Our target was a phage XkdN-like protein from Psychrobacter, or possibly one domain of it: MKKIETKGVLDKAAILAFASNSALKVEKIELSEMGGEVYIKELTAGEREALEKQMQSQTDKNAVRATVFVHSVCNADGELMFNVEDIEAIKQLPSRPVIKVFNRSNEINGITPEQVDTAEKNS

We began with this 80-residue minibinder: SKEIKKELEELLDELMELRKENKDMSPEELSPVVDLIMIASMILTNDDEDEEVEKRMERLIKAMRRMIKKLKEQQKKKKQ

In silico complex, binder last:
């Protein structure tokens, strides 16, 4: 075992320092049907909450994947490229690249089919 | 099987309608609803029909039924 970690109760300073030194993932993903690539990001807690509120407020039940797309797709610096007004335009894209972004974004952000096994534990 | 996938699709539709009707959910209430919507949407894009996937679909159906029941109870309380 070559890695040594001190495990203890984090204090306020340690938590806030982590936010200042965030290493949130920004991952390049190829969208071959569209002839290029985009970046997708790991969301901050605030960004995740914004996604959740959009999922609740939107009237189109068929916009789930496009909603995740606009909340995830960014430039190389992690700056989001789209906003909620773009959801309808994203719904017009070929389905495969939108699904690819949707699935990978969820995986990066810890939403996976395997969570169903954990939900069963809580029942 | 095809019946399990159809039931999951129907529950997803119902959950999507209930989350819209329950517009005053707190973040704590909303987060698990959104998680289930995301997970169901991911599983439904998968064409794999092996035994482990079907077992996971059955577990998801149970979790979604529990959430739908909870949201319907919340709806009743708000009508008082």
């Amino acid at each position: 075992m070559k890695k040594i970690e001190t495990k203890g109760v984090l204090d306020k300073a340690a938590i806030l320092a982590f936010a200042s030194n965030s290493a949130l993932k920004v991952e390049k993903i190829e969208l071959s049907e569209m002839g290029g690539e985009v970046y997708i990001k790991e969301l901050t807690a605030g960004e995740r909450e914004a996604l959740e509120k959009q999922m609740q407020s939107q009237t189109d039940k068929n916009a789930v994947r496009a909603t995740v797309f606009v909340h995830s797709v960014c430039n190389a610096d992690g700056e989001l490229m789209f906003n909620v007004e773009d959801i309808e335009a994203i719904k017009q894209l070929p389905s495969r690249p939108v699904i690819k972004v949707f699935n990978r974004s969820n995986e990066i952000n810890g939403i996976t089919p395997e969570q169903v096994d954990t939900a069963e534990k809580n029942s | 099987s095809k019946e399990i996938k159809k039931e999951l699709e129907e529950l997803l539709d119902e959950l999507m309608e209930l989350r819209k009707e329950n517009k005053d959910m707190s973040p704590e209430e909303l987060s698990p609803v959104v998680d289930l919507i995301m997970i169901a949407s991911m599983i439904l894009t998968n064409d794999d029909e092996d035994e482990e996937v079907e077992k996971r679909m059955e577990r998801l159906i149970k979790a979604m039924r529990r959430m739908i029941k909870k949201l319907k109870e919340q709806q009743k309380k708000k009508k008082q």

Everything that follows, structures and binding changes alike, came from computational prediction and was not observed in an experiment.

The site was mostly helical. Target L51, M55, V64, V68 and F102 offered a hydrophobic surface, bordered by R48, E52 and R65, and the binder laid its second helix across it. On one side, binder helix 1 and the following loop met the target from Q56 to K61. On the other, helix 3 met P113 and V116 amid the acidic E114, D117 and E120. Each variant was built on the best design so far, which we will call the template.

## Variant 1: positions 34, 42 and 66

In simulations of the complex, the variant with V34→Y, M42→H and R66→Y bound far less favorably than the template. Binder V34 had sat against target E52 and M55, and the much larger tyrosine also reached R48, L51 and I111. Nearby, binder I37 lost target V64, so the ring may have disturbed the seating of helix 2. H42 kept target N103 and P113 but gave up methionine's contacts with F102 and N106. Position 66, on helix 3, hardly engaged the target either way. We kept the starting design.

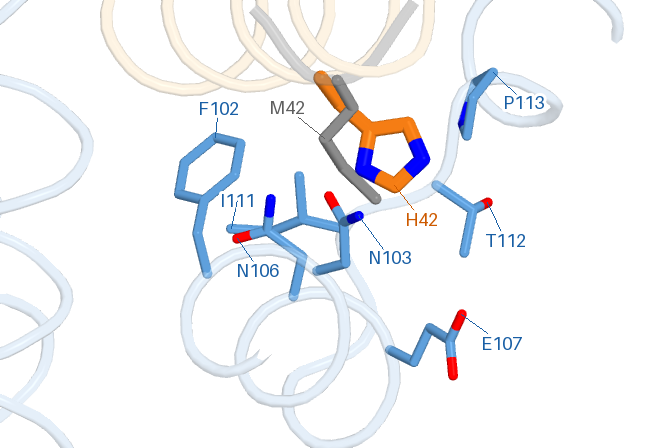
Binder M42→H near target F102, N103, N106 and P113, with the old side chain gray, the new one orange and target residues blue. The close-ups each come from a single predicted structure, whose polar contacts are dashed; a bond that most other predictions lack is treated as absent in the text.

## Variant 2: positions 20 and 59

For K20→H with R59→Y, the prediction was an improvement. On helix 1, binder K20 had only grazed the target. Histidine hydrogen-bonded to the backbone of target Q56 and Q58 and rested on T59. On helix 3, tyrosine traded arginine's salt bridges to target D117 and E120 for packing against V116, D117 and E120. The new backbone bonds were a plausible source of the gain, though neither edit was tested alone. Both entered the template.

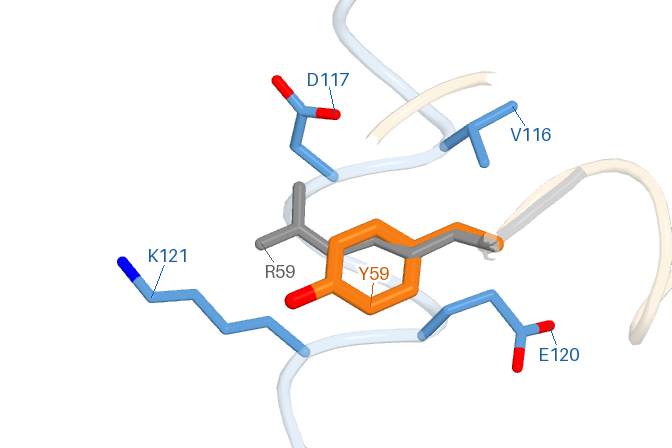
Binder R59→Y beside target V116, D117, E120 and K121.

## Variant 3: positions 56 and 59

If R56→N and Y59→W were made, the binder was expected to bind worse. Binder R56 had lain along target P113 and E114 and formed a salt bridge with D117, whereas the short asparagine reached only P113. Tryptophan, despite its size, retained only target V116, and binder L60 lost its contact with that valine. Helix 3 seemed to have loosened as a whole, and the template stayed.

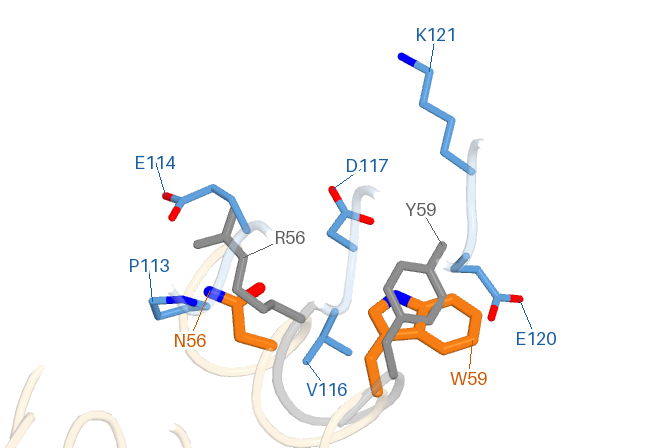
Binder R56→N and Y59→W near target P113, E114, V116, D117 and E120.

## Variant 4: positions 17, 39 and 60

With E17→M, I39→Q and L60→H, predicted affinity fell. Position 17, on helix 1, had no steady contact before or after. On helix 2, Q39 kept isoleucine's packing on target I111 and V116 and added hydrogen bonds to Q115 and the T112 backbone. H60 touched target P113 as well as V116. Meanwhile, binder M38 gained target I111 but lost L51 and F102. Burying polar groups means stripping away their water, and the new bonds may not have repaid that cost. We carried none of these edits forward.

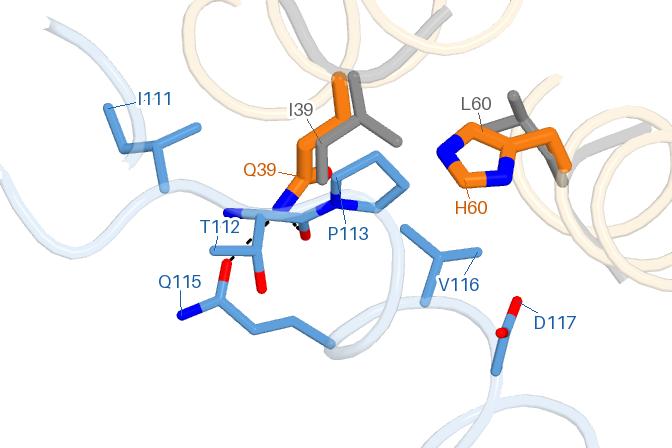
Binder I39→Q and L60→H near target I111, T112, P113, Q115 and V116.

## Variant 5: positions 31, 37 and 59

With S31→P, I37→A and Y59→F, the modelled complex held together far less tightly than the template's. Near the start of helix 2, proline removed serine's hydrogen bond to target E52. Alanine scarcely reached target V64, which isoleucine had covered. F59 met the same target residues as tyrosine, so suspicion fell on the two helix 2 edits, without separating them. The template was unchanged.

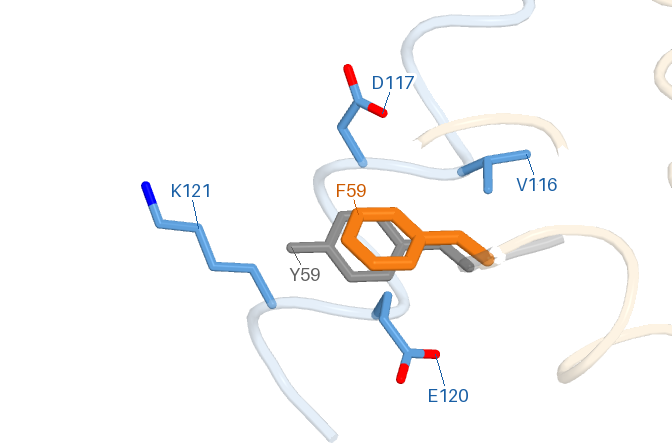
Binder Y59→F beside target V116, D117, E120 and K121.

## Variant 6: positions 19, 60 and 63

Once the binder acquired R19→V, L60→T and A63→K, the complex was predicted to be far more stable. Binder R19 had hydrogen-bonded to the backbone of target M55 and Q58. Valine gave up those bonds, still packed on Q56, and bonded to it through its own backbone. Elsewhere on helix 1, binder E9 and L12 gained target K61, and M16 gained T59. Perhaps the smaller residue let this helix settle closer.

On helix 3, T60 had only a marginal contact where leucine had packed on target V116, and K63 merely brushed Q115, V116 and E120. No edit could be credited alone, and all three joined the template.

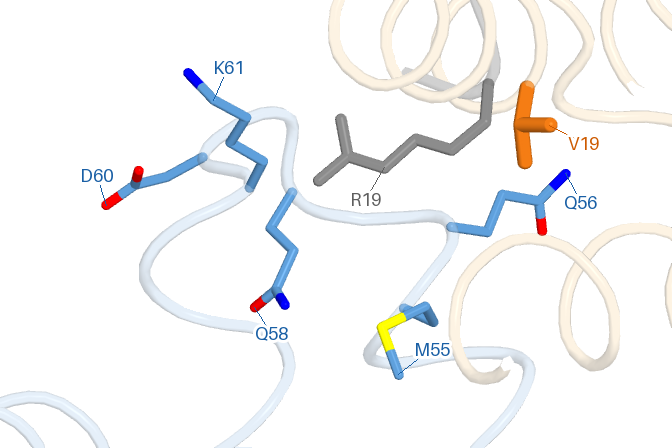
Binder R19→V near target M55, Q56 and Q58.

## Variant 7: positions 38 and 59

In simulations, the M38→K and Y59→H variant bound about as favorably as the template. Binder M38 had touched target L51, M55, V68 and I111. Lysine kept L51 and I111 and reached N106, but brought its positive charge close to R48, which lost its bonds to binder S31 and D35. H59 packed less widely than tyrosine and hydrogen-bonded to target D117. These contacts did not readily explain the even result. We retained the template.

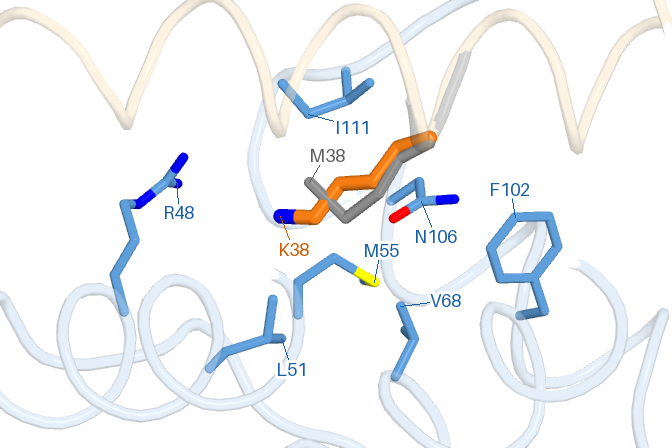
Binder M38→K among target R48, L51, M55, V68, N106 and I111.

## Variant 8: positions 38 and 59

For M38→L with Y59→R, the computed verdict was a neutral change, so the template stood. Leucine kept only target I111 from methionine's partners. Arginine packed on target V116 and D117, without tyrosine's reach to E120 and K121. Methionine at 38 thus looked replaceable. Restoring arginine at 59 also hinted that H20 had mattered more in variant 2, although the other edits left that uncertain.

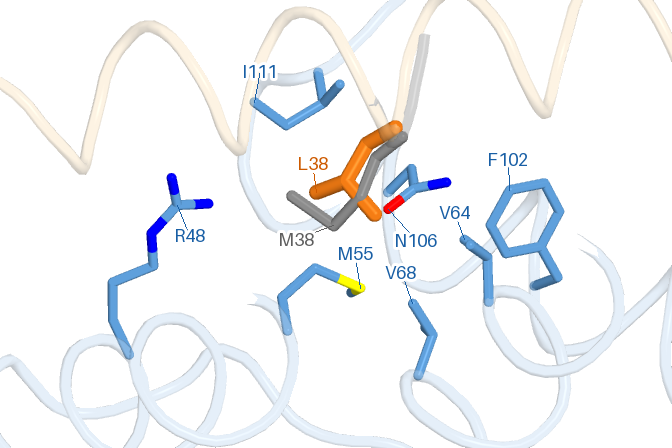
Binder M38→L near target M55, V68, F102 and I111.

## Variant 9: positions 41, 45 and 56

If S41→Q, T45→D and R56→L were made, the binder was expected to bind about equally well. On helix 2, Q41 added target R65 to serine's contacts with V64 and F102. D45 kept threonine's packing and formed a salt bridge with R65. Leucine at 56 held only target P113, losing E114, V116 and the bridge to D117. Gains and losses may have cancelled, or each may have been small. None of the edits was adopted.

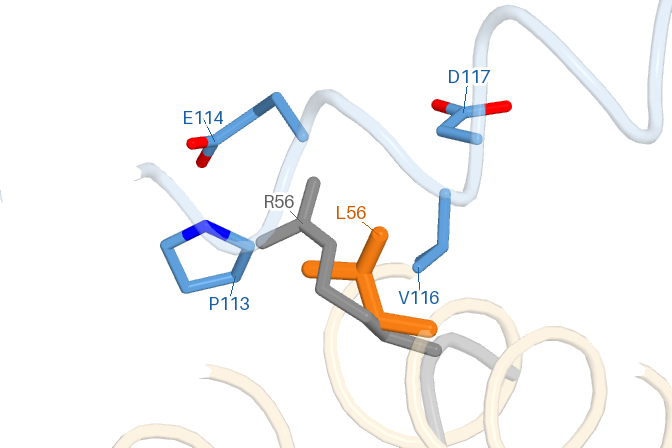
Binder R56→L near target P113, E114, V116 and D117.

## Variant 10: positions 22, 35 and 45

With N22→S, D35→Y and T45→V, computed affinity dropped. In the binder's loop, S22 preserved the backbone bond to target Q56, and V45 packed on target R65 and I99 as threonine had. Y35 gained a hydrogen bond to target Q115 but lost aspartate's salt bridge to R48, while binder S31 also let go of R48. That was tempting to blame, but variant 7 had lost the same bonds without a net penalty. Tyrosine's bulk or the other edits may have contributed. We stayed with the template.

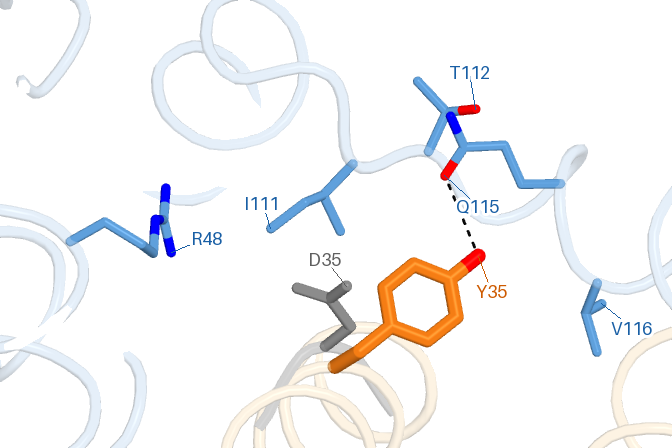
Binder D35→Y near target R48, I111 and Q115.

## Variant 11: positions 34, 37 and 43

With V34→K, I37→W and I43→Y, the complex was predicted to be far less tight, and the binder could not be placed with confidence. In the template, these helix 2 residues had fitted against target E52 and M55, M55 and V64, and P113, respectively. A charge and two large rings may have overcrowded that face, but we had no reliable new contacts to check. The variant was set aside.

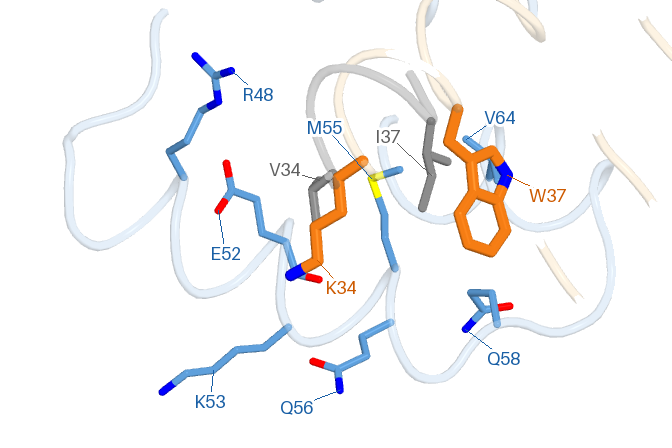
Binder V34→K and I37→W near target E52, M55 and V64.

## Variant 12: positions 41 and 42

Given S41→M and M42→Q, the complex was expected to be about as stable as before. M41 kept target V64 and F102 and extended to R65. Q42 lost target N103 but still packed on F102 and P113, and it hydrogen-bonded to N106. Unlike the histidine in variant 1, flexible glutamine preserved much of methionine's fit, which suited this partly polar patch. The template carried on unchanged.

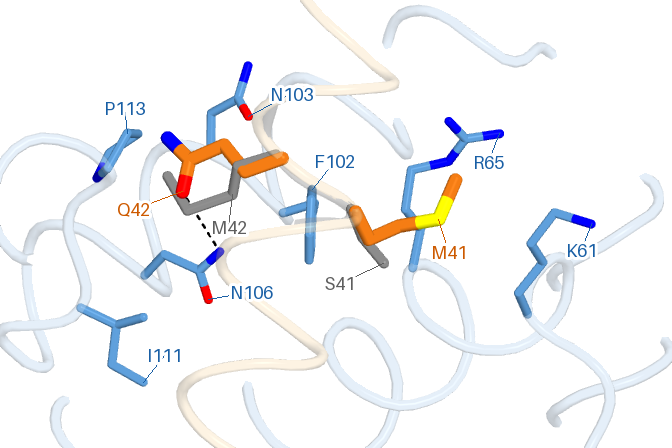
Binder M42→Q and S41→M near target R65, F102, N106 and P113.

## Variant 13: positions 5, 45 and 56

In simulations, the variant with K5→R, T45→D and R56→L bound about as favorably as the template, which we kept. Position 5, early in helix 1, made no lasting contact with either side chain. D45 again paired with target R65, and L56 again gave up the D117 salt bridge and touched only P113. This exchange therefore came out even without the Q41 of variant 9.

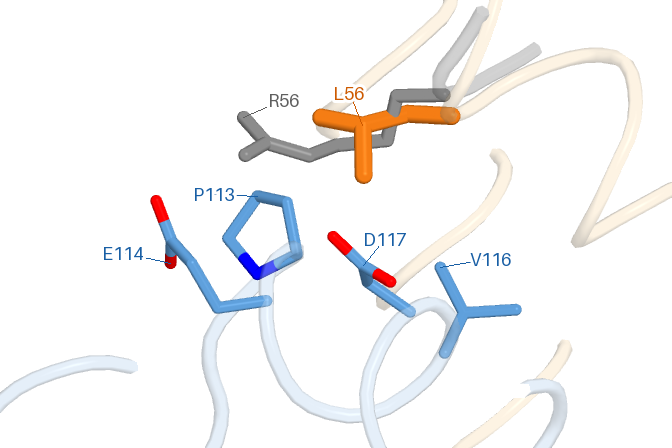
Binder R56→L beside target P113, E114, V116 and D117.

## Variant 14: positions 12 and 13

For L12→M with D13→S, the prediction was essentially no change. Both sat on helix 1, facing target K61. Methionine kept leucine's contact there and reached V64, while serine lost aspartate's salt bridge and only skimmed the lysine. That charge pair appeared dispensable, at least alongside M12. Neither edit was kept.

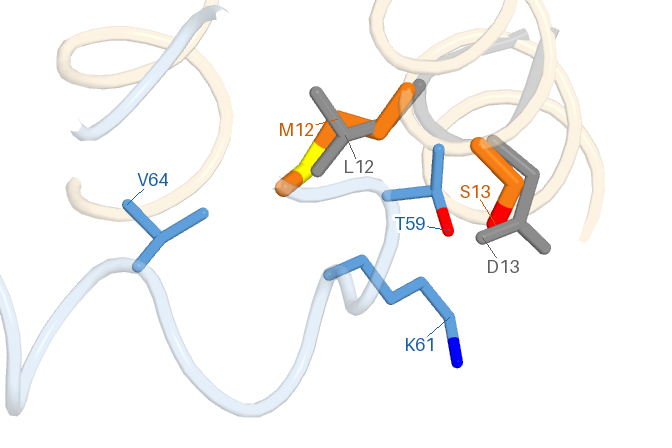
Binder L12→M and D13→S near target K61 and V64.

## Variant 15: positions 19 and 66

If V19→T and R66→E were made, binding was predicted to be about equally good. Threonine, close to valine in shape, preserved both the packing and the backbone bond to target Q56. That fitted the idea that compact size suited position 19. Reversing the charge at 66 removed a salt bridge to target E120 with no evident net cost. The template remained.

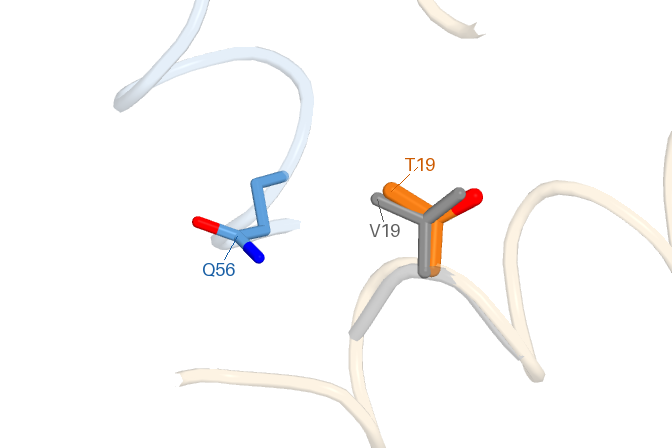
Binder V19→T beside target Q56.

## Variant 16: positions 16, 56 and 59

With M16→I, R56→L and Y59→K, predicted affinity stayed about where it was. Shorter than methionine, I16 kept target T59 and K61 but lost D60 and V64. L56 once more touched only target P113. K59 lost tyrosine's contacts with target E120 and K121 but formed a salt bridge to D117, perhaps standing in for the one lost at 56. These edits were not carried forward.

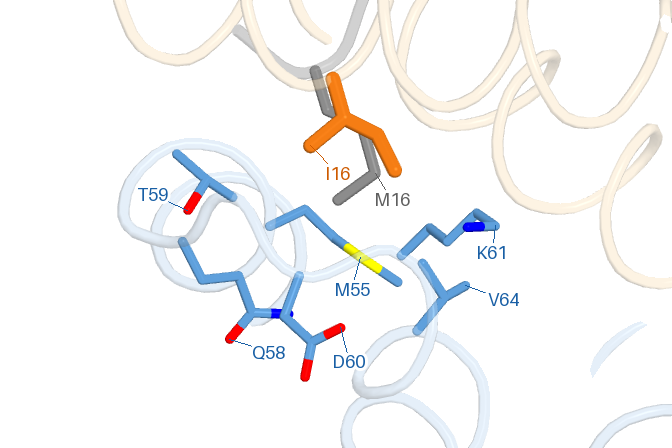
Binder M16→I near target T59, D60, K61 and V64.

## The design and its target

The best design was variant 6, which carried R19→V, K20→H, R59→Y, L60→T and A63→K. It had a confidently modelled interface and was predicted to bind far better than the starting design: SKEIKKELEELLDELMELVHENKDMSPEELSPVVDLIMIASMILTNDDEDEEVEKRMEYTIKKMRRMIKKLKEQQKKKKQ

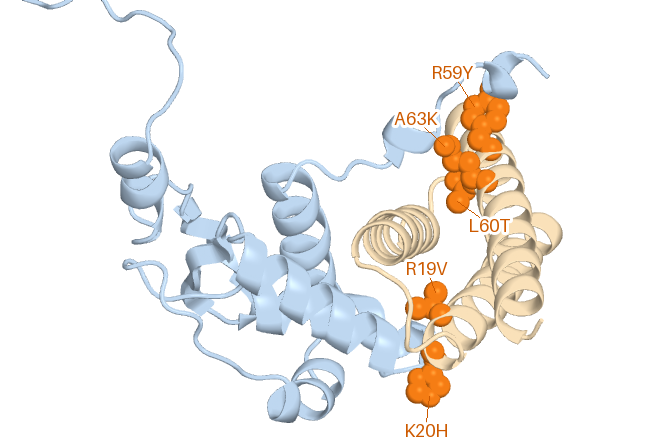
The whole final complex, with the target pale blue, the binder pale orange and the side chains that differ from the start as orange spheres.

So what did this target want? The predictions favored a closely fitted helix 2, with modest hydrophobic side chains at binder 34 and 37 over target M55 and V64. Every variant that changed either fared far worse, though always with other edits present. They also favored keeping S31 and D35 by target R48 and E52, and isoleucine at 39 and 43 by I111 and P113, on similarly mixed evidence. Position 42 accepted flexible methionine or glutamine against target F102, and 38, 41 and 45 allowed some variety.

On helix 1, the predictions favored compact valine or threonine at 19 against target Q56, histidine at 20 bonding to the neighboring target backbone, and hydrophobic residues at 12 and 16 by K61. Helix 3 was more permissive. Position 59 accepted tyrosine, histidine, arginine or lysine beside target V116 and D117, position 56 accepted arginine or leucine on P113, and T60 and K63 needed little direct contact.

The features to avoid, by these predictions, were added bulk or charge at 34, a much smaller or larger residue at 37, and polar replacements chosen only because they add a bond. Extra hydrogen bonds and salt bridges often brought no predicted gain, and fit along helices 1 and 2 seemed the better guide.